The target was a DinB superfamily protein from Nakamurella panacisegetis, and the sequence used may represent a single domain of it.

Target sequence: MPDPDDKDWTWVLDRPCPECGFTTSAVDRHRIADRLLAATPRWRTALSAADAATRPAPTIWSIVEYGCHTRDVHTTFGRRGRLIQEQQDPVFANWNQDETALEKRYWEADPADVAREIEREAVSAAGVFSGLSDAQWARVGRRSNGSVFTMETLGLYYLHDIEHHLHDVER

The site was a largely helical surface with an adjoining loop, and the binder was a 114-residue nanobody.

Starting nanobody: QVQLVETGGGLVQPGGSLRLSCTASGFTFPIDIATWYRQAPGKQRELVAVIFGEDGSTNYTDSVRGRFTISRDNTKNMVYLQMNSLKPEDTAVYYCNVGGRGSWGQGTQVTVSS

Predicted structure:
Amino acid sequence: MPDPDDKDWTWVLDRPCPECGFTTSAVDRHRIADRLLAATPRWRTALSAADAATRPAPTIWSIVEYGCHTRDVHTTFGRRGRLIQEQQDPVFANWNQDETALEKRYWEADPADVAREIEREAVSAAGVFSGLSDAQWARVGRRSNGSVFTMETLGLYYLHDIEHHLHDVER
Amino acid sequence: QVQLVETGGGLVQPGGSLRLSCTASGFTFPIDIATWYRQAPGKQRELVAVIFGEDGSTNYTDSVRGRFTISRDNTKNMVYLQMNSLKPEDTAVYYCNVGGRGSWGQGTQVTVSS
Repeated sequence: MPDPDDKDWTWVLDRPCPECGFTTSAVDRHRIADRLLAATPRWRTALSAADAATRPAPTIWSIVEYGCHTRDVHTTFGRRGRLIQEQQDPVFANWNQDETALEKRYWEADPADVAREIEREAVSAAGVFSGLSDAQWARVGRRSNGSVFTMETLGLYYLHDIEHHLHDVER
Repeated sequence: QVQLVETGGGLVQPGGSLRLSCTASGFTFPIDIATWYRQAPGKQRELVAVIFGEDGSTNYTDSVRGRFTISRDNTKNMVYLQMNSLKPEDTAVYYCNVGGRGSWGQGTQVTVSS
């Protein structure tokens, strides 16, 4: 799978991403929802490319495969954010992104369908990160692998994933 | 930097209507995405409505669905929020945003008083 150097991206919470420039200290948490939504028309544009379904190399995902990943990130992190708001210190399963891509056959997806799915999932997830009080941002949850997030750090980690792959596909 | 000016707020009776407008300077239409948020006294800013791209897909928070309509006019560089059947809980400062990374403007006050 054509992922960056380290599958554990939690380090981005501590320092700027060297590839896309994402810097958590520059993000106003009250803008996370808006930025998640703003990425969506950029994905529609990227997915409209004539070669959206074509891998540039056998080990590098196509635009449509990254689009499917983006859709599933919205779904997963919307669910995690809801759990953090609904439960005290919930534990959520680690997500194997590579297995999901194989199970859902990302390479077979239709780019126009993926663009619509991203829009739907982004709105649902952005609502979860909207209207939160200071106390709600401070609520915690844990991945089964031991990683601990607040609602805020979960949102920042999630936002980085969404914006990072736009950097890759927009050239 | 993008400057956003929201207008159309005011004092209205429950059940009344208002139409909010958003005028932008410092950015290029057509608008790929536009949103309305609101902030009630003592509350955090919350998403109200969104309109996407050229196909005009919309979505709304549950408390306003069926009563509010977001729209845009790319030829006039305008975004609108039509608010019908207003309730006291709709009282808030309303903000628009275009493109997702602009500065928040001053907003426009909507007051629904019984």

Residues were numbered sequentially along each chain, without an antibody numbering scheme. On the target, Leu37, Ala38, Thr40, Pro41 and Val123 formed a mostly nonpolar patch, accompanied by the charged Arg31, Asp34, Arg44 and Glu119 and by the loop containing Ser130 and Gly131. The nanobody met this surface with its framework as well as its complementarity-determining regions (CDRs).

Each step made one swap in the template, meaning the best design up to that point. All structures and outcomes were computed by a predictive model, and none was measured.

## Step 1: D32E

Relative to the starting template, D32E in CDR1 made the predicted interaction neither stronger nor weaker. Asp32 had only grazed target Pro41, whereas glutamate, longer by a methylene group, rested against it. Meanwhile, binder Ile33 lost contact with target Ala38. The extra reach brought no evident net benefit, and aspartate was kept.

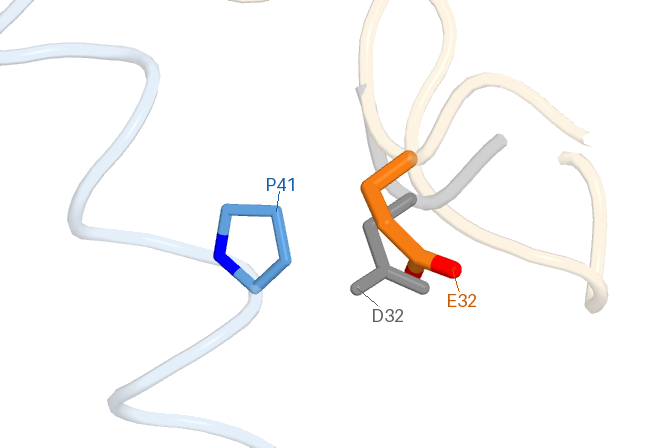
D32E beside target Pro41, with the old side chain in gray, the new one in orange and the target in blue. Only one of the repeated predictions is pictured each time, with dashes for its possible hydrogen bonds; the text counts only contacts that most of the models share.

## Step 2: I33R

Predicted binding after the CDR1 swap I33R was greatly reduced. Ile33 had lain against target Leu37 and Ala38, but with arginine the nanobody could not be placed reliably. A charged group was probably ill suited to these nonpolar neighbours, and the template stayed as it was.

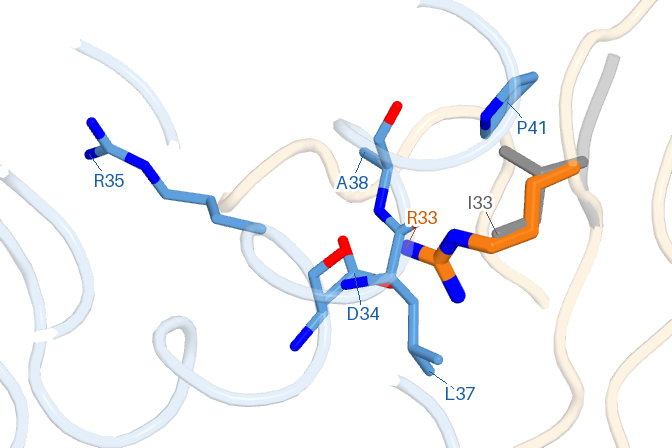
I33R overlaid on the earlier pose, with target Asp34, Arg35, Leu37, Ala38 and Pro41.

## Step 3: I33D

Introducing I33D sharply decreased the expected affinity. The hydrophobic contact with target Leu37 and Ala38 again gave way to an uncertain binding mode, and the swap was discarded. Since both charges fared badly, the cost of drawing a charge out of water was a likelier explanation than its sign.

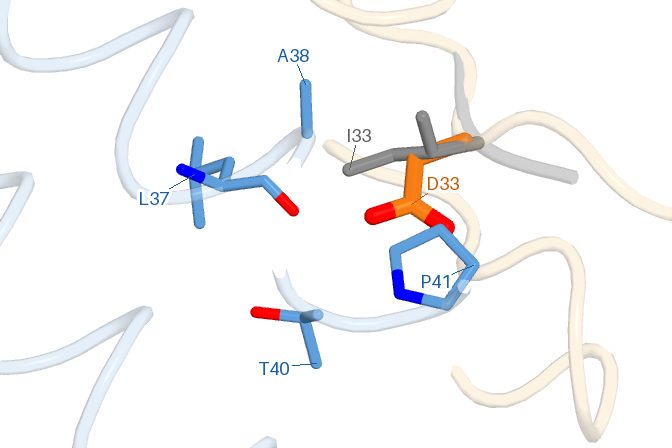
I33D overlaid on the earlier pose, with target Leu37, Ala38, Thr40 and Pro41.

## Step 4: T58A

The next swap evaluated was T58A in CDR2, which helped modelled binding. Neither threonine nor alanine touched the target consistently. Elsewhere, binder Leu47 gained contact with target Ala126 and binder Val50 with target Leu37. Binder Ile33 left target Ala38, and the backbone of binder Gly102 lost its hydrogen bond to target Arg31. The benefit appeared indirect, perhaps because the smaller side chain let nearby residues settle differently. This variant became the template.

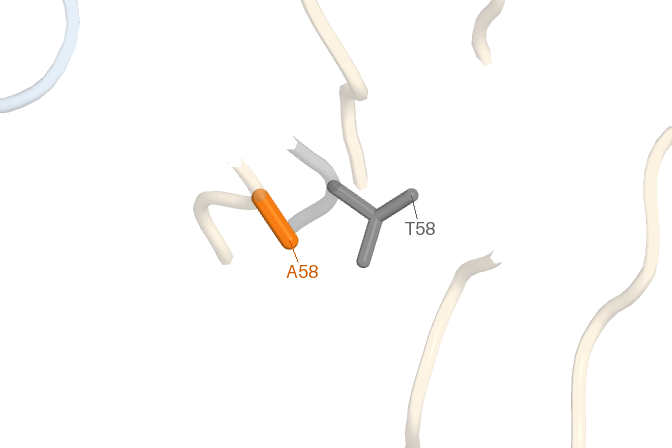
T58A, with no target residue near enough to be drawn.

## Step 5: F52P

Once F52P was introduced into CDR2, the computed interaction weakened severely. Phe52 had packed against target Thr40, Pro41, Glu119 and Val123, joining helical segments distant in sequence. Proline, which both removes the aromatic ring and constrains the backbone, yielded no dependable complex and was not retained.

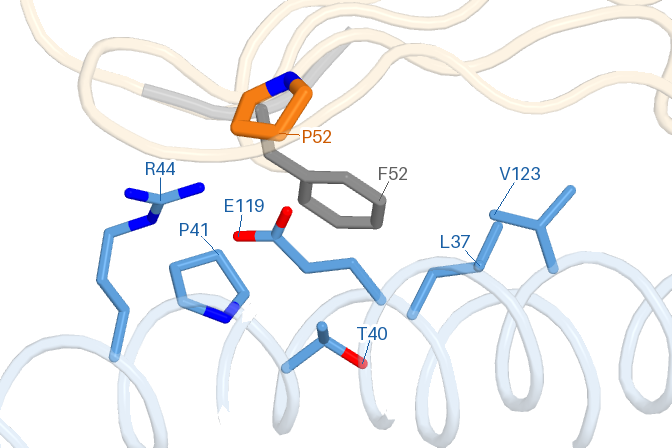
F52P overlaid on the earlier pose, with target Leu37, Thr40, Pro41, Arg44, Glu119 and Val123.

## Step 6: F52S

The predicted outcome of F52S was a large loss of binding. The nanobody again lacked a well-defined position, and Phe52 was kept. Small, polar serine does not share proline's backbone restrictions, so the common cause was probably the missing ring between target Thr40, Pro41, Glu119 and Val123.

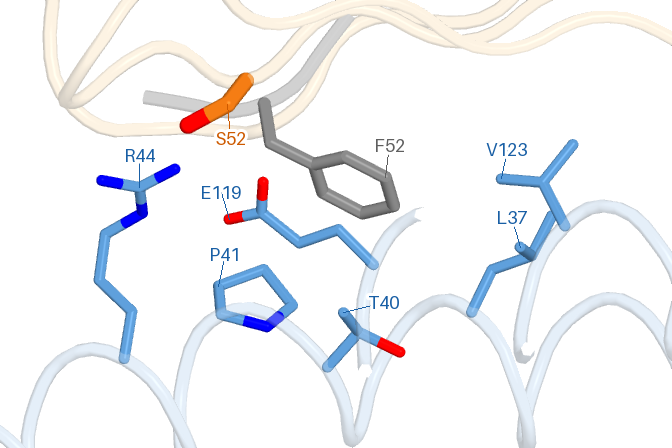
F52S overlaid on the earlier pose, with target Leu37, Thr40, Pro41, Arg44, Glu119 and Val123.

## Step 7: F29S

Relative to the template, F29S in CDR1 made the predicted interaction stronger. Neither residue made lasting contact with the target, but the nanobody shifted. Binder Asp32 exchanged its contact with target Pro41 for a salt bridge to target Arg31, and binder Ile33 came to rest on target Asp34. Binder Tyr37 moved its hydrogen bond from target Asp34 to target Ser130, while binder Gln44 left target Gly131. Removing the ring may have altered how CDR1 was supported. The swap was carried forward with T58A.

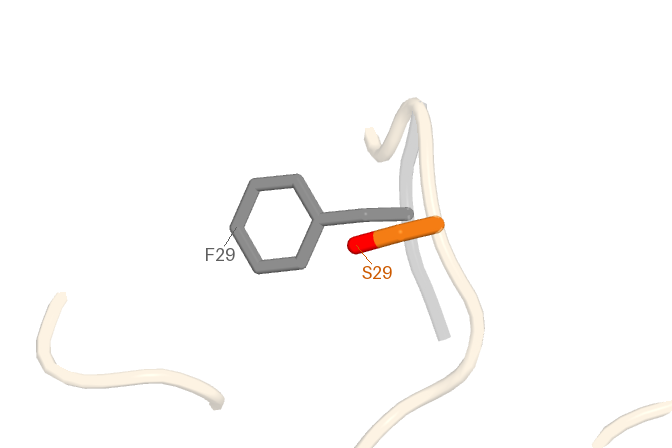
F29S with the previous binder overlaid on the new pose and no target residue close enough to draw.

## Step 8: G100D

Modelled binding after G100D in CDR3 was reduced. The Gly100 backbone had formed a hydrogen bond with target Asp34, whereas aspartate found no stable partner. The pose changed, breaking the salt bridge to target Arg31 and binder Tyr37's bond to target Ser130, although contacts formed with target Pro41, Ala126 and Gly131. Repulsion from target Asp34 was a plausible cause, and glycine was retained.

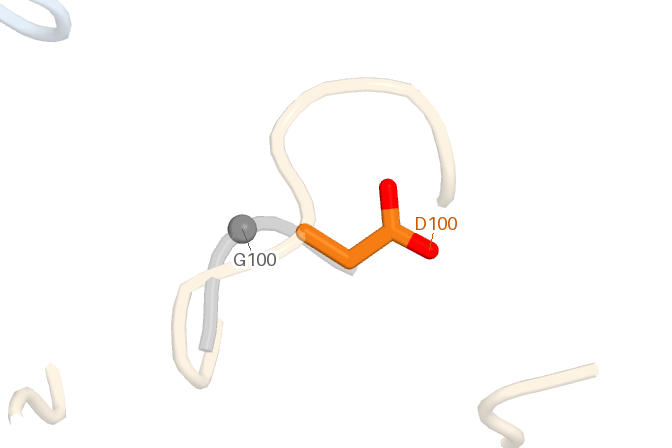
G100D with the previous binder overlaid on the new pose and no target residue within drawing range.

## Step 9: G99H

Introducing G99H into CDR3 left the expected affinity essentially unchanged. A backbone hydrogen bond from Gly99 to target Arg31 was replaced by histidine packing against the same arginine. One interaction apparently compensated for the other, and the template kept its glycine.

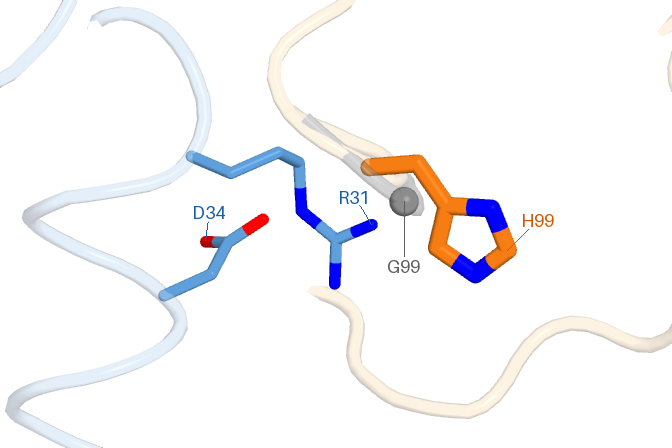
G99H beside target Arg31 and Asp34.

## Step 10: G99L

The next swap evaluated was G99L, which hurt predicted binding. Leucine lay against target Asp34 and Leu37 in place of glycine's bond to target Arg31. The nanobody moved, losing the salt bridge from its Asp32, and its Tyr37 switched from target Ser130 back to target Asp34. As histidine had been tolerated, bulk alone seemed an insufficient explanation, and disengagement from target Arg31 may have mattered more in this template. The swap was dropped.

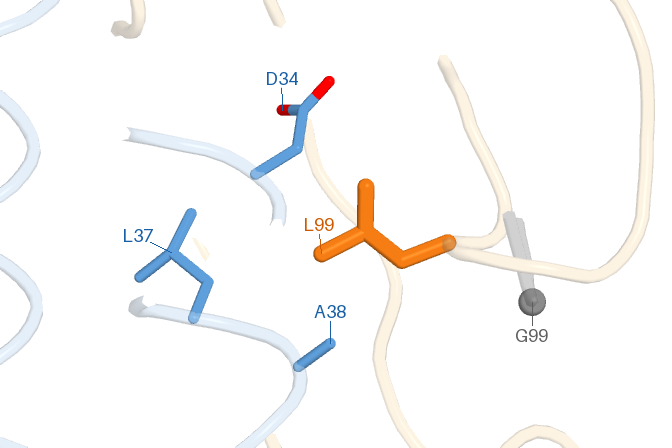
G99L with the previous binder overlaid on the new pose, beside target Asp34, Leu37 and Ala38.

## Step 11: N97L

Once N97L was introduced into CDR3, the computed interaction weakened. Asn97 had brushed target Asp34 and Ser130, and leucine kept only a marginal contact with the serine. Binder Trp104 replaced binder Arg45 in bonding to the backbone of target Gly131, and binder Asn59 gained a bond to that of target Glu119. An amide may have suited the polar surroundings better, but the contacts did not clearly explain the loss. Asn97 remained.

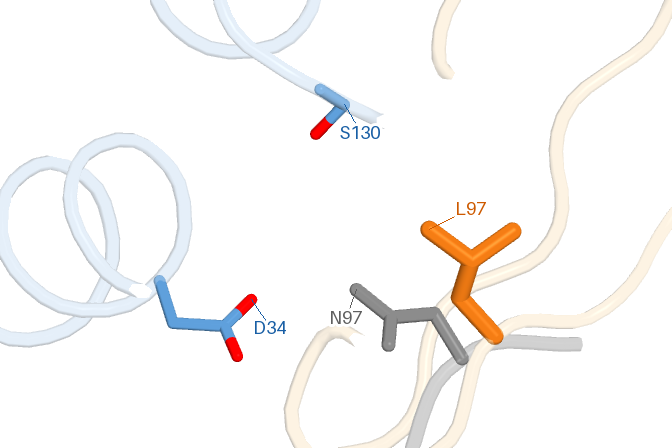
N97L beside target Asp34 and Ser130.

## Step 12: D32F

The predicted outcome of D32F was a large loss of binding. Asp32 had been paired with target Arg31, and phenylalanine left the nanobody without a reliable orientation. The swap both removed a charge and added a bulky ring, and either could have been responsible, since the glutamate tolerated earlier did neither. The template was unchanged.

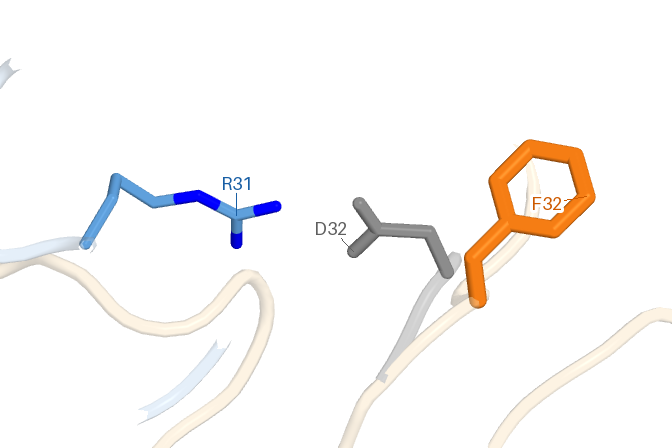
D32F overlaid on the earlier pose, with target Arg31.

## Step 13: D55P

Relative to the template, D55P in CDR2 made the modelled interaction neither stronger nor weaker. Asp55 had formed a salt bridge with target Arg44, whereas proline had no persistent contact. The bridge therefore seemed to contribute little, as is common where water competes for charged groups. Proline was not adopted.

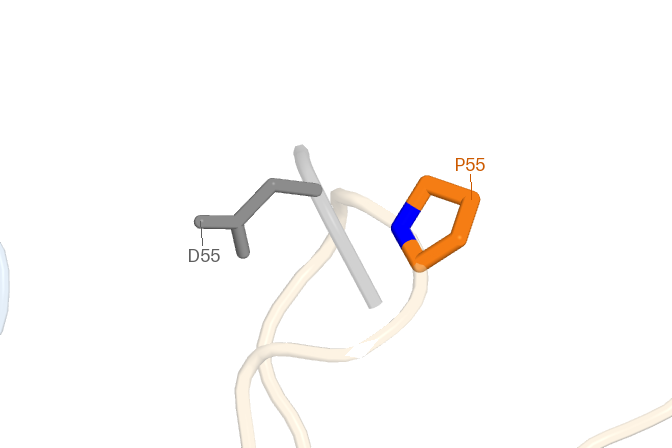
D55P with the previous binder overlaid on the new pose and no target residue near enough to show.

## Step 14: D55W

Predicted binding after D55W was greatly reduced. Like proline, tryptophan gave up the bridge to target Arg44 without finding another partner, so that loss alone could not explain the result. The large indole may have disturbed the CDR2 loop that also carried Phe52, though the contacts did not establish this. Asp55 stayed.

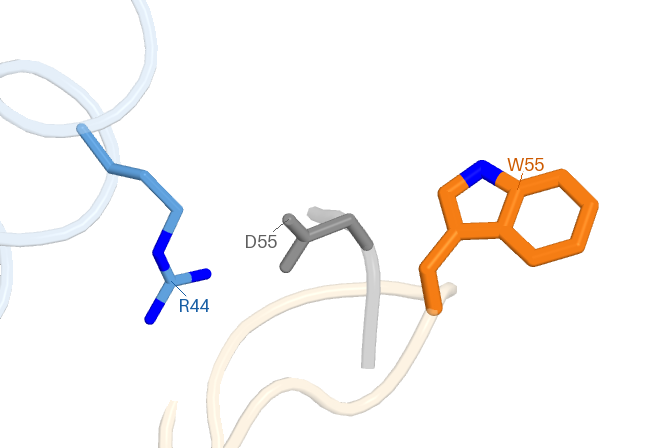
D55W beside target Arg44.

## Step 15: I33Y

Introducing I33Y into CDR1 increased the expected affinity. Ile33 had rested on target Asp34, whereas tyrosine spread across target Leu37, Ala38 and Pro41. A broad, uncharged ring plausibly suited this nonpolar patch, where arginine and aspartate had not.

The pose also shifted. Binder Tyr37 left target Ser130 to bond with target Asp34, binder Gln44 regained target Gly131, and binder Leu47 regained target Ala126. Binder Asp32 lost its salt bridge to target Arg31, suggesting that the pair was dispensable in this arrangement. The variant became the template.

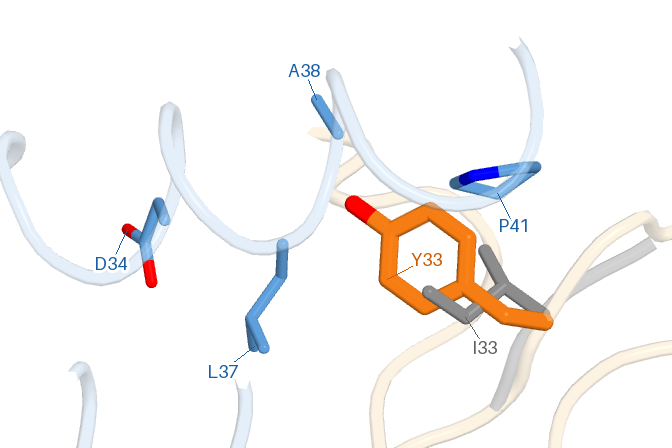
I33Y with the previous binder overlaid on the new pose, beside target Asp34, Leu37, Ala38 and Pro41.

## Step 16: F52V

The next swap evaluated was F52V, which severely hurt computed binding. Phe52 had still spanned target Thr40, Pro41, Glu119 and Val123, and no convincing complex emerged with valine. Hydrophobicity without the reach and flat face of the ring appeared insufficient, and phenylalanine was kept.

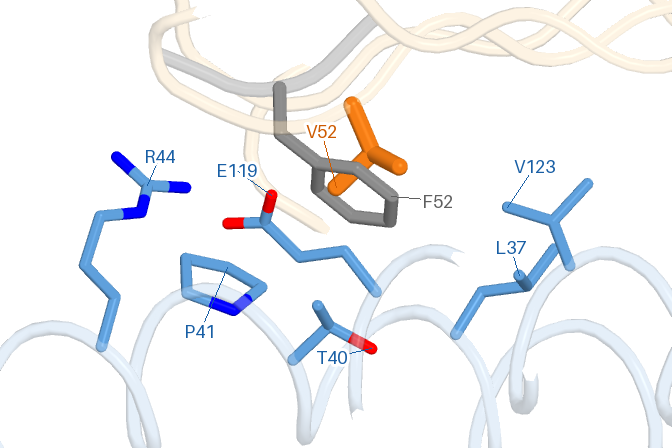
F52V with target Leu37, Thr40, Pro41, Arg44, Glu119 and Val123.

## Step 17: S57L

Once S57L was introduced into CDR2, the predicted interaction weakened greatly. Ser57 had formed a hydrogen bond with target Glu119, whereas leucine only skimmed target Arg44, Arg116 and Glu119. Replacing a small hydrogen-bond donor with a larger hydrocarbon among charged residues probably caused the loss. A new backbone bond between binder Arg45 and target Gly131 did not compensate, and the swap was rejected.

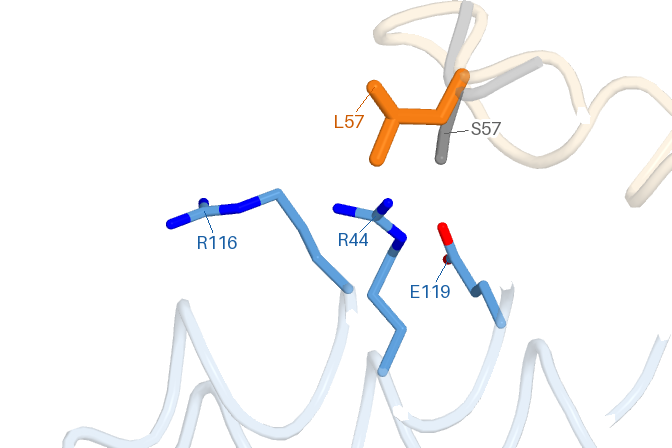
S57L beside target Arg44, Arg116 and Glu119.

## The final design and the preferences of the site

The best design was the template from step 15, which combined T58A, F29S and I33Y. Its interface was modelled with confidence, and its predicted binding was far better than that of the starting nanobody.

Final nanobody: QVQLVETGGGLVQPGGSLRLSCTASGFTSPIDYATWYRQAPGKQRELVAVIFGEDGSANYTDSVRGRFTISRDNTKNMVYLQMNSLKPEDTAVYYCNVGGRGSWGQGTQVTVSS

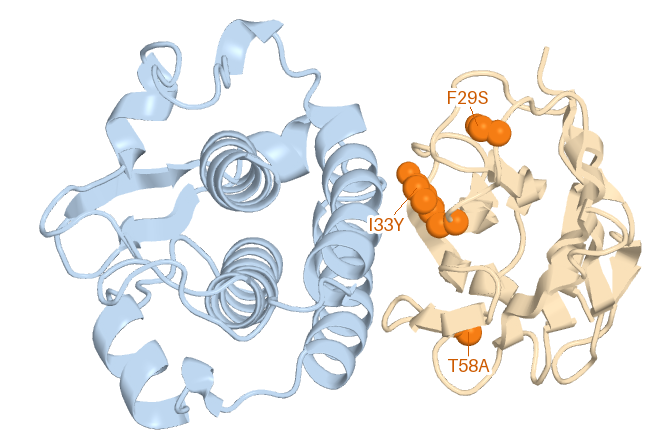
The final complex, with the target in pale blue, the binder in pale orange and the side chains changed by F29S, I33Y and T58A as orange spheres.

The predictions favored aromatic coverage of the target's nonpolar patch, with binder Tyr33 over target Leu37, Ala38 and Pro41, and binder Phe52 across target Thr40, Pro41, Glu119 and Val123. Beside these rings, they favored a small hydrogen-bond donor, binder Ser57, facing target Glu119.

Other binder contacts were never varied directly. Leu47 and Val50 extended the hydrophobic cover, Tyr37 bonded to target Asp34, Gln44 lay against target His30 and Gly131, and Asn59 lay against target Glu119 and Val123. Binder Asp62 paired with target Arg82 and bonded to target Ser124.

Away from direct contact, the predictions preferred the smaller serine and alanine at binder positions 29 and 58. In the templates tested, they disfavored phenylalanine at binder position 32, tryptophan at 55, leucine at 57, 97 or 99, and aspartate at 100. Most consistently, they argued against placing a charge at binder position 33 or exchanging the ring at 52 for a smaller side chain.